A binder for the DinB-like domain-containing protein from Priestia faces a problem of mixed chemistry. The site combines hydrophobic side chains, charged groups and exposed backbone, so covering its oily surface also means accommodating polar atoms that would otherwise bond to water.

Target sequence: MEKGLINQFQFLRSGTIRLLETTSEEKADVIPEGFSNSIHWNLGHIAVIQERVLYGLGLRQKPELSEEFISHFDMGTDPKKDGWEKTAPSLEEVKKELTRQLEQFPQTFAGKFDDELVEPFKLGSVEMKTIGELFSFSLWHETLHDGVIKGLNYALKGQSK

Starting minibinder, 80 residues: MSIADELISEIKRAAETGDLEEIEDMQSKLYNALEENKDLTKEDFERLRDVAQELIKENEEFTPAYLAVRLIMAERFGKY

No experiment stands behind the structures or binding outcomes described here; all are computed predictions. Each design modifies the baseline, the best sequence so far. Target residues are identified as such, and all others belong to the binder.

## Design 1: Q53W/I56Y/K57N/L71Y

In helix 3, Q53, I56 and K57 lie along target K122 to G124, while L71 in helix 4 rests against target R52, V53 and L57. With these replacements, predicted affinity falls sharply. The model cannot place the binder reliably, so the new contacts are unknown. Three added aromatic side chains may crowd the interface, but none can be singled out.

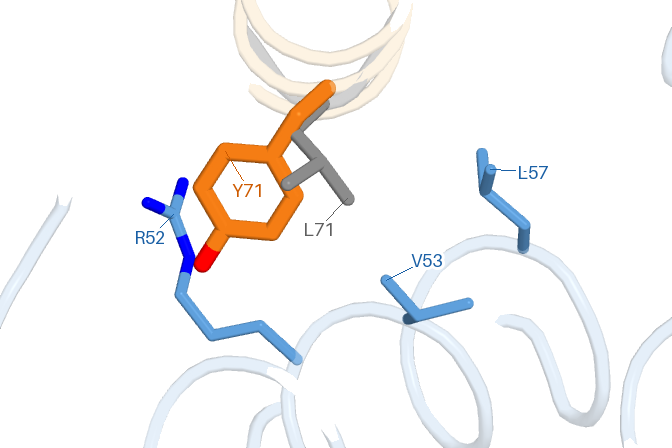
L71Y is overlaid on the baseline pose near target R52, V53 and L57, with the old side chain gray, the new one orange and target residues blue. Dashes in these pictures mark polar contacts in a single prediction; the text counts only contacts that most of the models share.

## Design 2: R49S/R70H

R49 in helix 3 and R70 in helix 4 both form salt bridges with target E119. R70 also touches target L57 and hydrogen-bonds to the backbone of target E119 and P120. The computed consequence is much weaker binding. S49 makes no lasting contact, and H70 meets only target F121. Both are probably too short, and too poor in charge, to sustain the arginines' network.

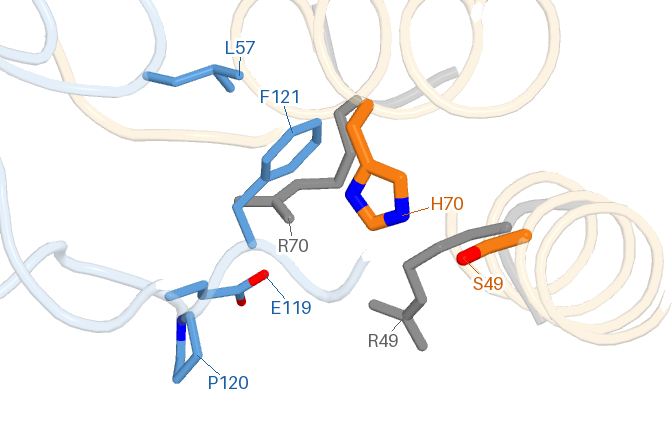
R70H and R49S are shown with target L57, E119, P120 and F121.

## Design 3: R70Y/E75D/K79R/Y80I

R70 pairs with target E119, and E75 with target R52. In the terminal loop, K79 grazes target E119 and Y80 lies against target G56 and R60. This change greatly decreases the binder's predicted affinity. No dependable bound arrangement emerges, so disruption of the two salt bridges is only a plausible explanation.

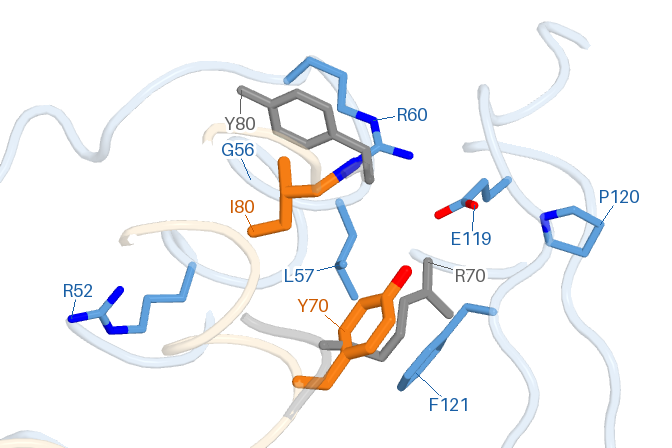
R70Y and Y80I appear with target G56, L57, R60 and E119.

## Design 4: N32D/Q53R/L67F/R70G

N32 in helix 2 bonds to the backbone of target G76, Q53 touches target K122, and R70 holds target E119. L67 in helix 4 sits among target V53, M75 and F121. Modelled affinity worsens greatly. The binder's position becomes uncertain, leaving no contacts to interpret, although glycine removes the arginine side chain and may also loosen the helix.

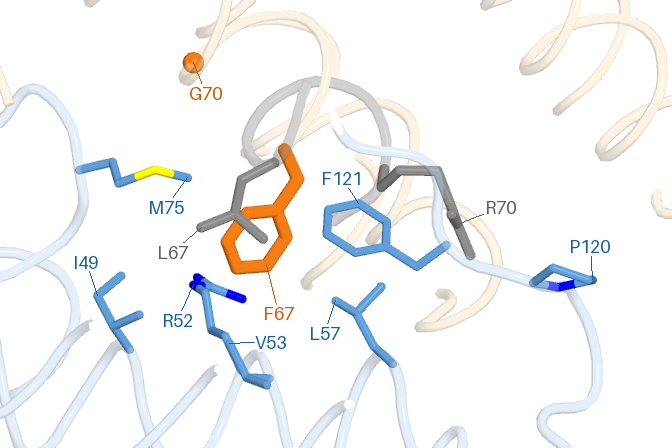
L67F and R70G are drawn with target V53, L57, M75 and F121.

## Design 5: I56V/A74S

I56 contacts target L123 and G124, and A74 in helix 4 just reaches target L57. The predicted result is essentially preserved binding. V56 keeps the same partners, while S74 hydrogen-bonds to the backbone of target G56. The effects may be small or may cancel, and the starting sequence remains the baseline.

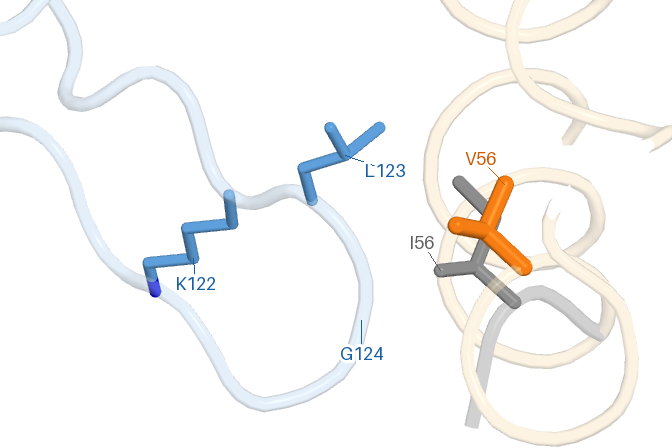
I56V is shown beside target K122, L123 and G124.

## Design 6: Y31F/I56Q/R70L/Y80F

Y31 in helix 2 hydrogen-bonds to target R52 and D74. I56 meets target L123, R70 target E119, and Y80 target G56 and R60. Together, the replacements decrease predicted affinity. F31 and L70 retain only nonpolar contacts, F80 touches just target R60, and N32 releases target G76. Q56 gains backbone bonds to target K122 and G124, apparently too little compensation.

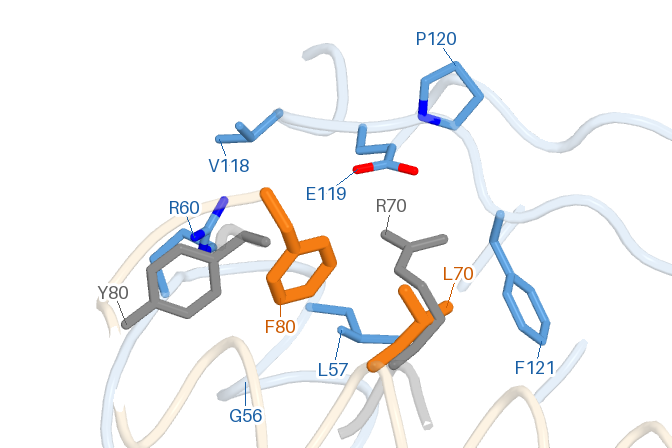
Y80F and R70L appear with target G56, R60, E119 and F121.

## Design 7: R49A/Y80L

R49 pairs with target E119, while Y80 covers target G56 and R60. Expected affinity worsens. A49 loses contact, L80 lies against target R60 and Q61, and the unchanged R70 also loses its salt bridge to target E119. R49 may help position that glutamate, although the replacement of Y80 could contribute to the loss.

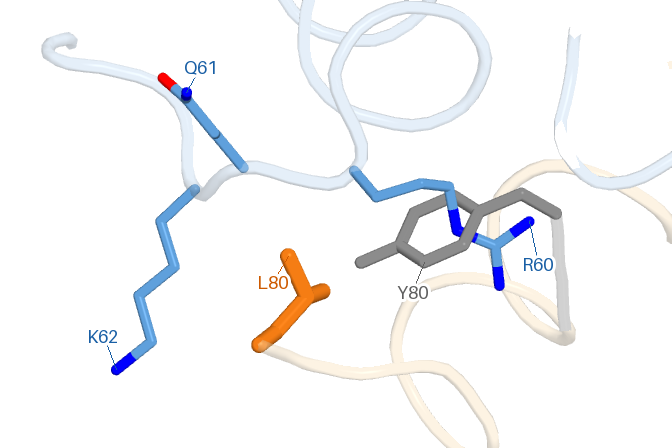
Y80L is shown near target R60, Q61 and K62, with the old binder overlaid on the new pose.

## Design 8: K57Q/Y66E

K57 touches target G124. Y66 in helix 4 lies along the target strand from F121 to L123, bonding to the backbone of target K122. The modelled consequence is weaker binding. Q57 keeps its contact, but E66 rests only on target L123 and bonds to the backbone of target G124. Losing the ring's broad coverage is the likelier cost.

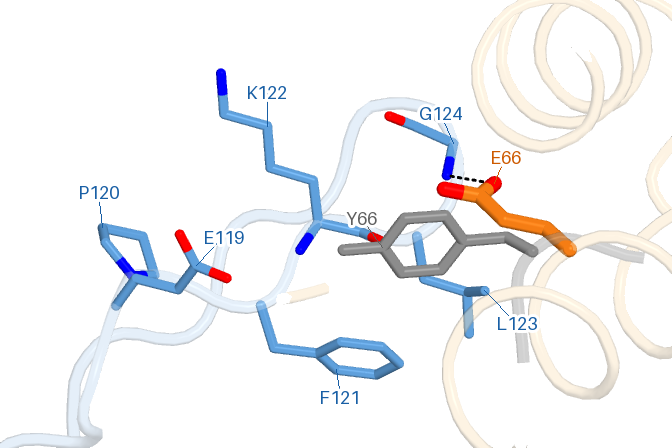
Y66E is drawn with target E119 through G124.

## Design 9: Y31F/I56K/Y66E/R70P

Y31 bonds to target R52 and D74, while I56, Y66 and R70 line target E119 to G124. This combination greatly lowers predicted affinity. The binder shifts, F31 lacks the hydrogen bonds, K56 disengages, and E66 and P70 only skim the strand. Proline may distort helix 4, compounding the lost side-chain interactions.

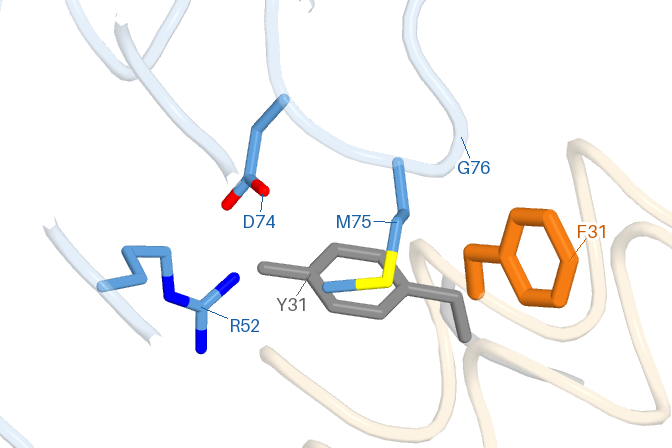
Y31F appears with target R52, D74, M75 and G76.

## Design 10: S28N/Y31H/Q53E/I72V

S28 in helix 2 brushes target G76, Y31 bonds to target R52 and D74, and Q53 touches target K122. I72 in helix 4 has no consistent partner. Predicted affinity improves, and this design becomes the baseline.

N28 now bonds to the backbone of target G76. H31 keeps the bond to target R52 and adds one to the backbone of target M75. E53 stays against target K122, V72 grazes target R52, and the unchanged E35 forms a salt bridge with that arginine. Better pairing with the loop backbone plausibly helps, but no replacement is tested alone.

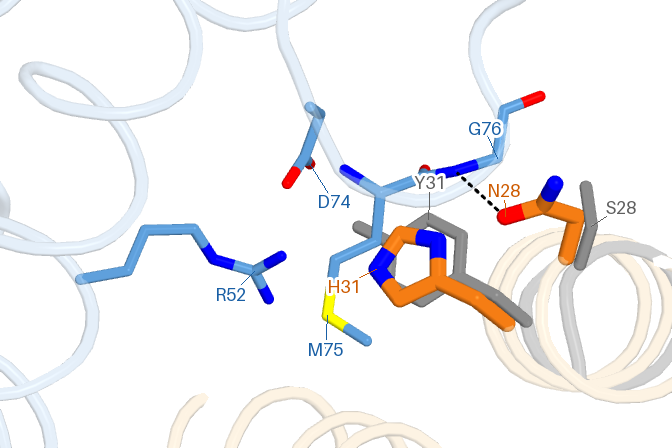
Y31H and S28N are shown with target R52, D74, M75 and G76.

## Design 11: Q27A/I56L

Q27 in helix 2 has no regular target contact, and I56 touches target L123 and G124. The computed consequence is stronger binding, and both replacements join the baseline. A27 just reaches target M75, while L56 contacts only target L123. These contacts do not explain the gain, though both new residues favor helices.

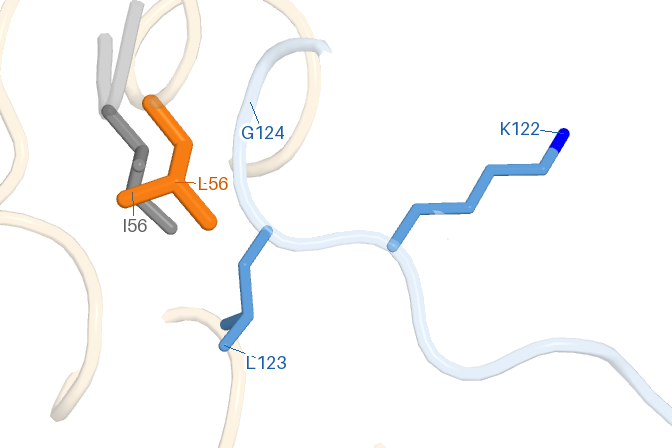
I56L is drawn beside target K122, L123 and G124.

## Design 12: N28Y/A68S

N28 bonds to the backbone of target G76, and A68 in helix 4 rests on target M75. The change reduces the binder's expected affinity. Y28 spreads across target G76, T77 and D78 without that bond, S68 scarcely meets the methionine, and H31 loses its bond to target R52. Wider contact seems a poor substitute for these specific interactions.

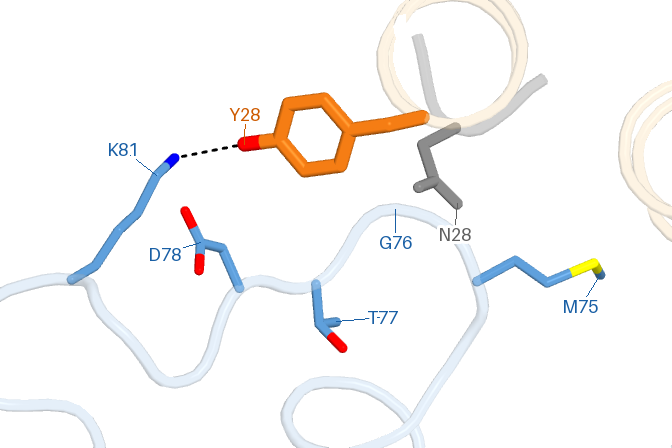
N28Y appears with target M75, G76, T77 and D78.

## Design 13: L56F/L71F

L56 touches target L123, and L71 fits against target R52, V53 and L57. Modelled affinity drops steeply. Yet both rings keep those partners, with F56 adding target K122 and G124, and F71 adding target I49. The contacts alone do not account for the loss; the larger side chains may strain a close fit.

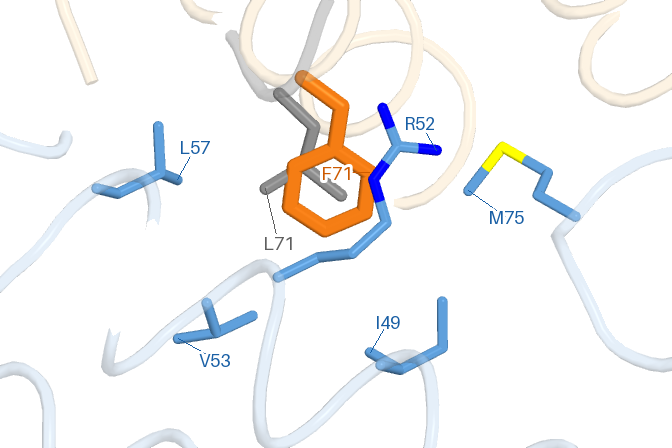
L71F is shown among target I49, R52, V53 and L57.

## Design 14: N28F/Y80K

N28 bonds to target G76, and in this baseline Y80 lies along target R60, Q61 and K62. The predicted result is much weaker binding. F28 touches target M75 and G76 but cannot make the hydrogen bond, and A68 loses target M75. K80 contacts only target R60, whose positive charge may repel it. Either replacement could be costly.

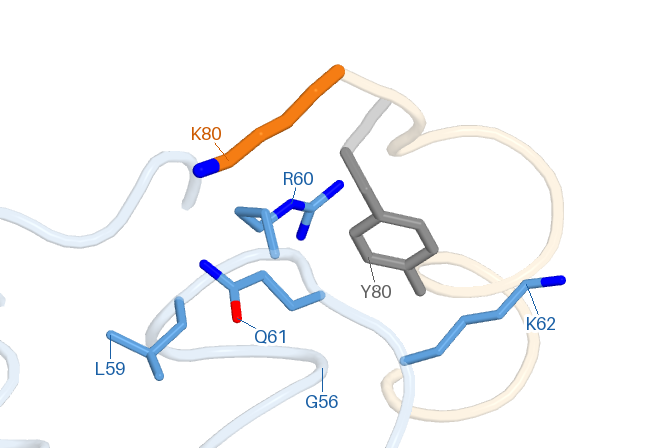
Y80K is drawn with target R60, Q61 and K62.

## Design 15: H31Y/L71Q

H31 bonds to target R52 and the backbone of target M75, while L71 covers target R52, V53 and L57. This pair greatly decreases computed affinity. Y31 regains its original hydrogen bonds, Q71 makes only glancing contacts, and R70 loses its salt bridge. Since the starting binder accommodates Y31, a polar amide on the hydrophobic patch is the stronger suspect.

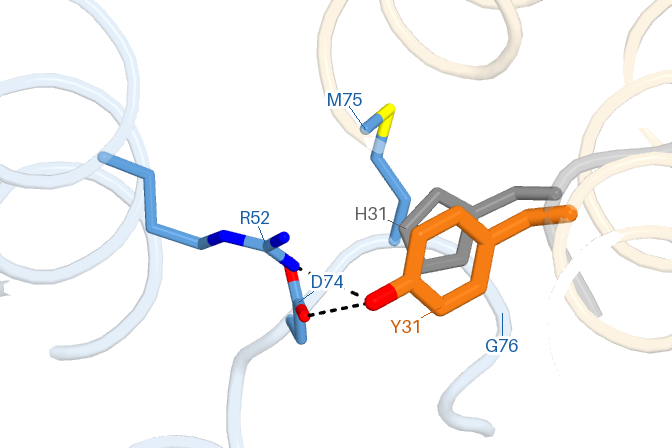
H31Y appears beside target R52, D74, M75 and G76.

## Design 16: E35K/A74V

E35 in helix 2 pairs with target R52 but sits near the like charge of target D74. A74 only brushes target G56 and L57. Predicted affinity improves, and both replacements enter the baseline. V74 settles against target G56, L57 and R60. K35 removes the unfavorable pairing of acids, but gives up the salt bridge and puts positive charge near target R52. The valine's fuller contact may outweigh that cost, though the effects are not separated.

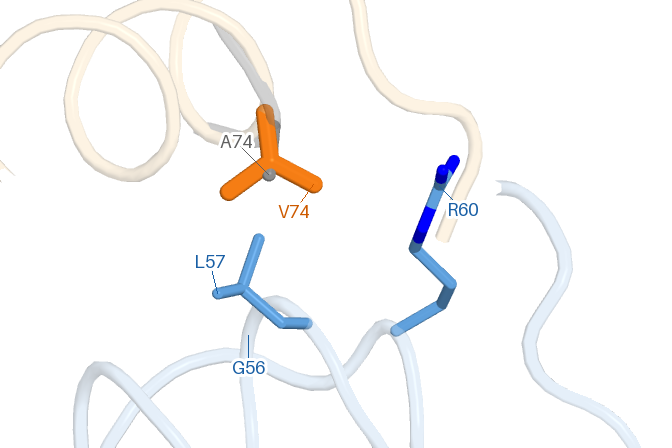
A74V is shown with target G56, L57 and R60.

## Design 17: R70Y/L71T

R70 bonds to target E119 and P120, and L71 rests on target R52, V53 and L57. The modelled consequence is far weaker binding. Y70 keeps a backbone bond to target E119 but has no salt bridge. T71 bonds to target R52 and touches target L57, leaving target V53. Lost charge and reduced hydrophobic contact probably both matter.

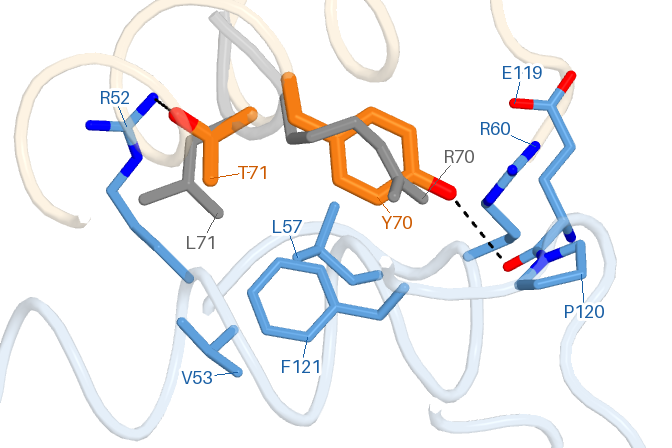
R70Y and L71T are drawn with target R52, V53, L57 and E119.

## Design 18: A68L/R70K

A68 touches target M75, and R70 engages both the side chain of target E119 and the nearby backbone. These replacements sharply reduce predicted affinity. K70 touches only target F121. L68 still meets target M75, but H31 loses its hydrogen bonds. Lysine apparently cannot reproduce arginine's branched array of donors, and the larger leucine may disturb helix 2.

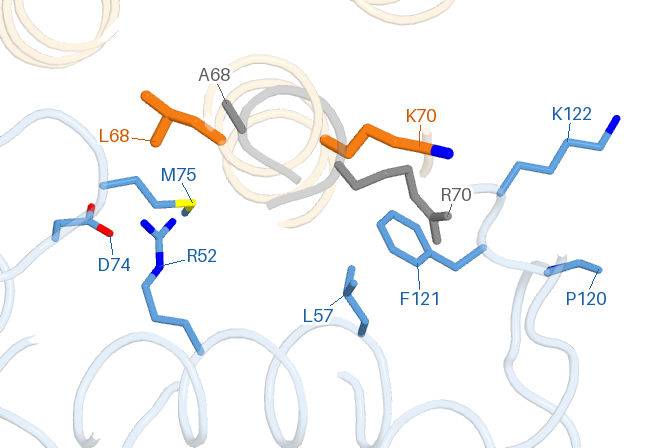
R70K and A68L appear with target L57, M75, P120 and F121.

## What the target asks of a binder

Design 16 is the best overall, with predicted binding far better than at the start. It carries Q27A/S28N/Y31H/E35K/Q53E/I56L/I72V/A74V.

Final sequence: MSIADELISEIKRAAETGDLEEIEDMANKLHNALKENKDLTKEDFERLRDVAEELLKENEEFTPAYLAVRLVMVERFGKY

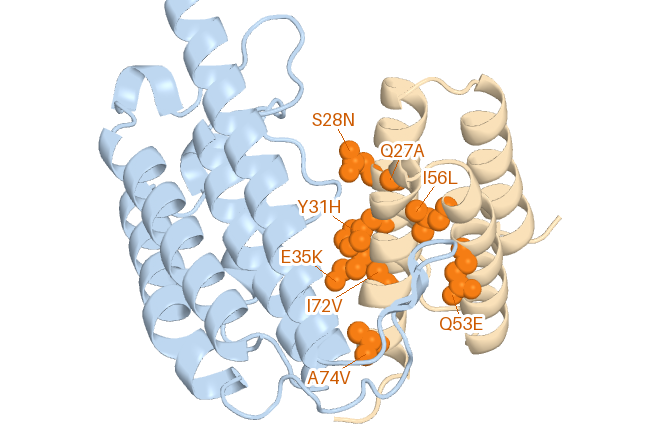
The whole final complex shows the target in pale blue and the binder in pale orange, with side chains that differ from the start as orange spheres.

The predictions favor an interface built on helix 4. It has an aromatic Y66 along the target strand, leucines at 67 and 71 on the hydrophobic surface, a small A68 against target M75, and a compact V74 beside target L57. Arginines at 49 and 70 pair with target E119, and R70 also bonds to the backbone.

Around this core, the models favor hydrogen-bonding side chains at 28, 31 and 32 for the backbone of target M75 and G76, an aliphatic residue at 56 against target L123, and tyrosine at 80 along target R60 to K62.

Because every design combines replacements, individual preferences remain inferences. Still, predicted binding falls whenever R70 or L71 is replaced, even by lysine or phenylalanine respectively. The predictions also argue against aromatic rings at 28, glutamate at 66, and giving up R49, A68 or Y80.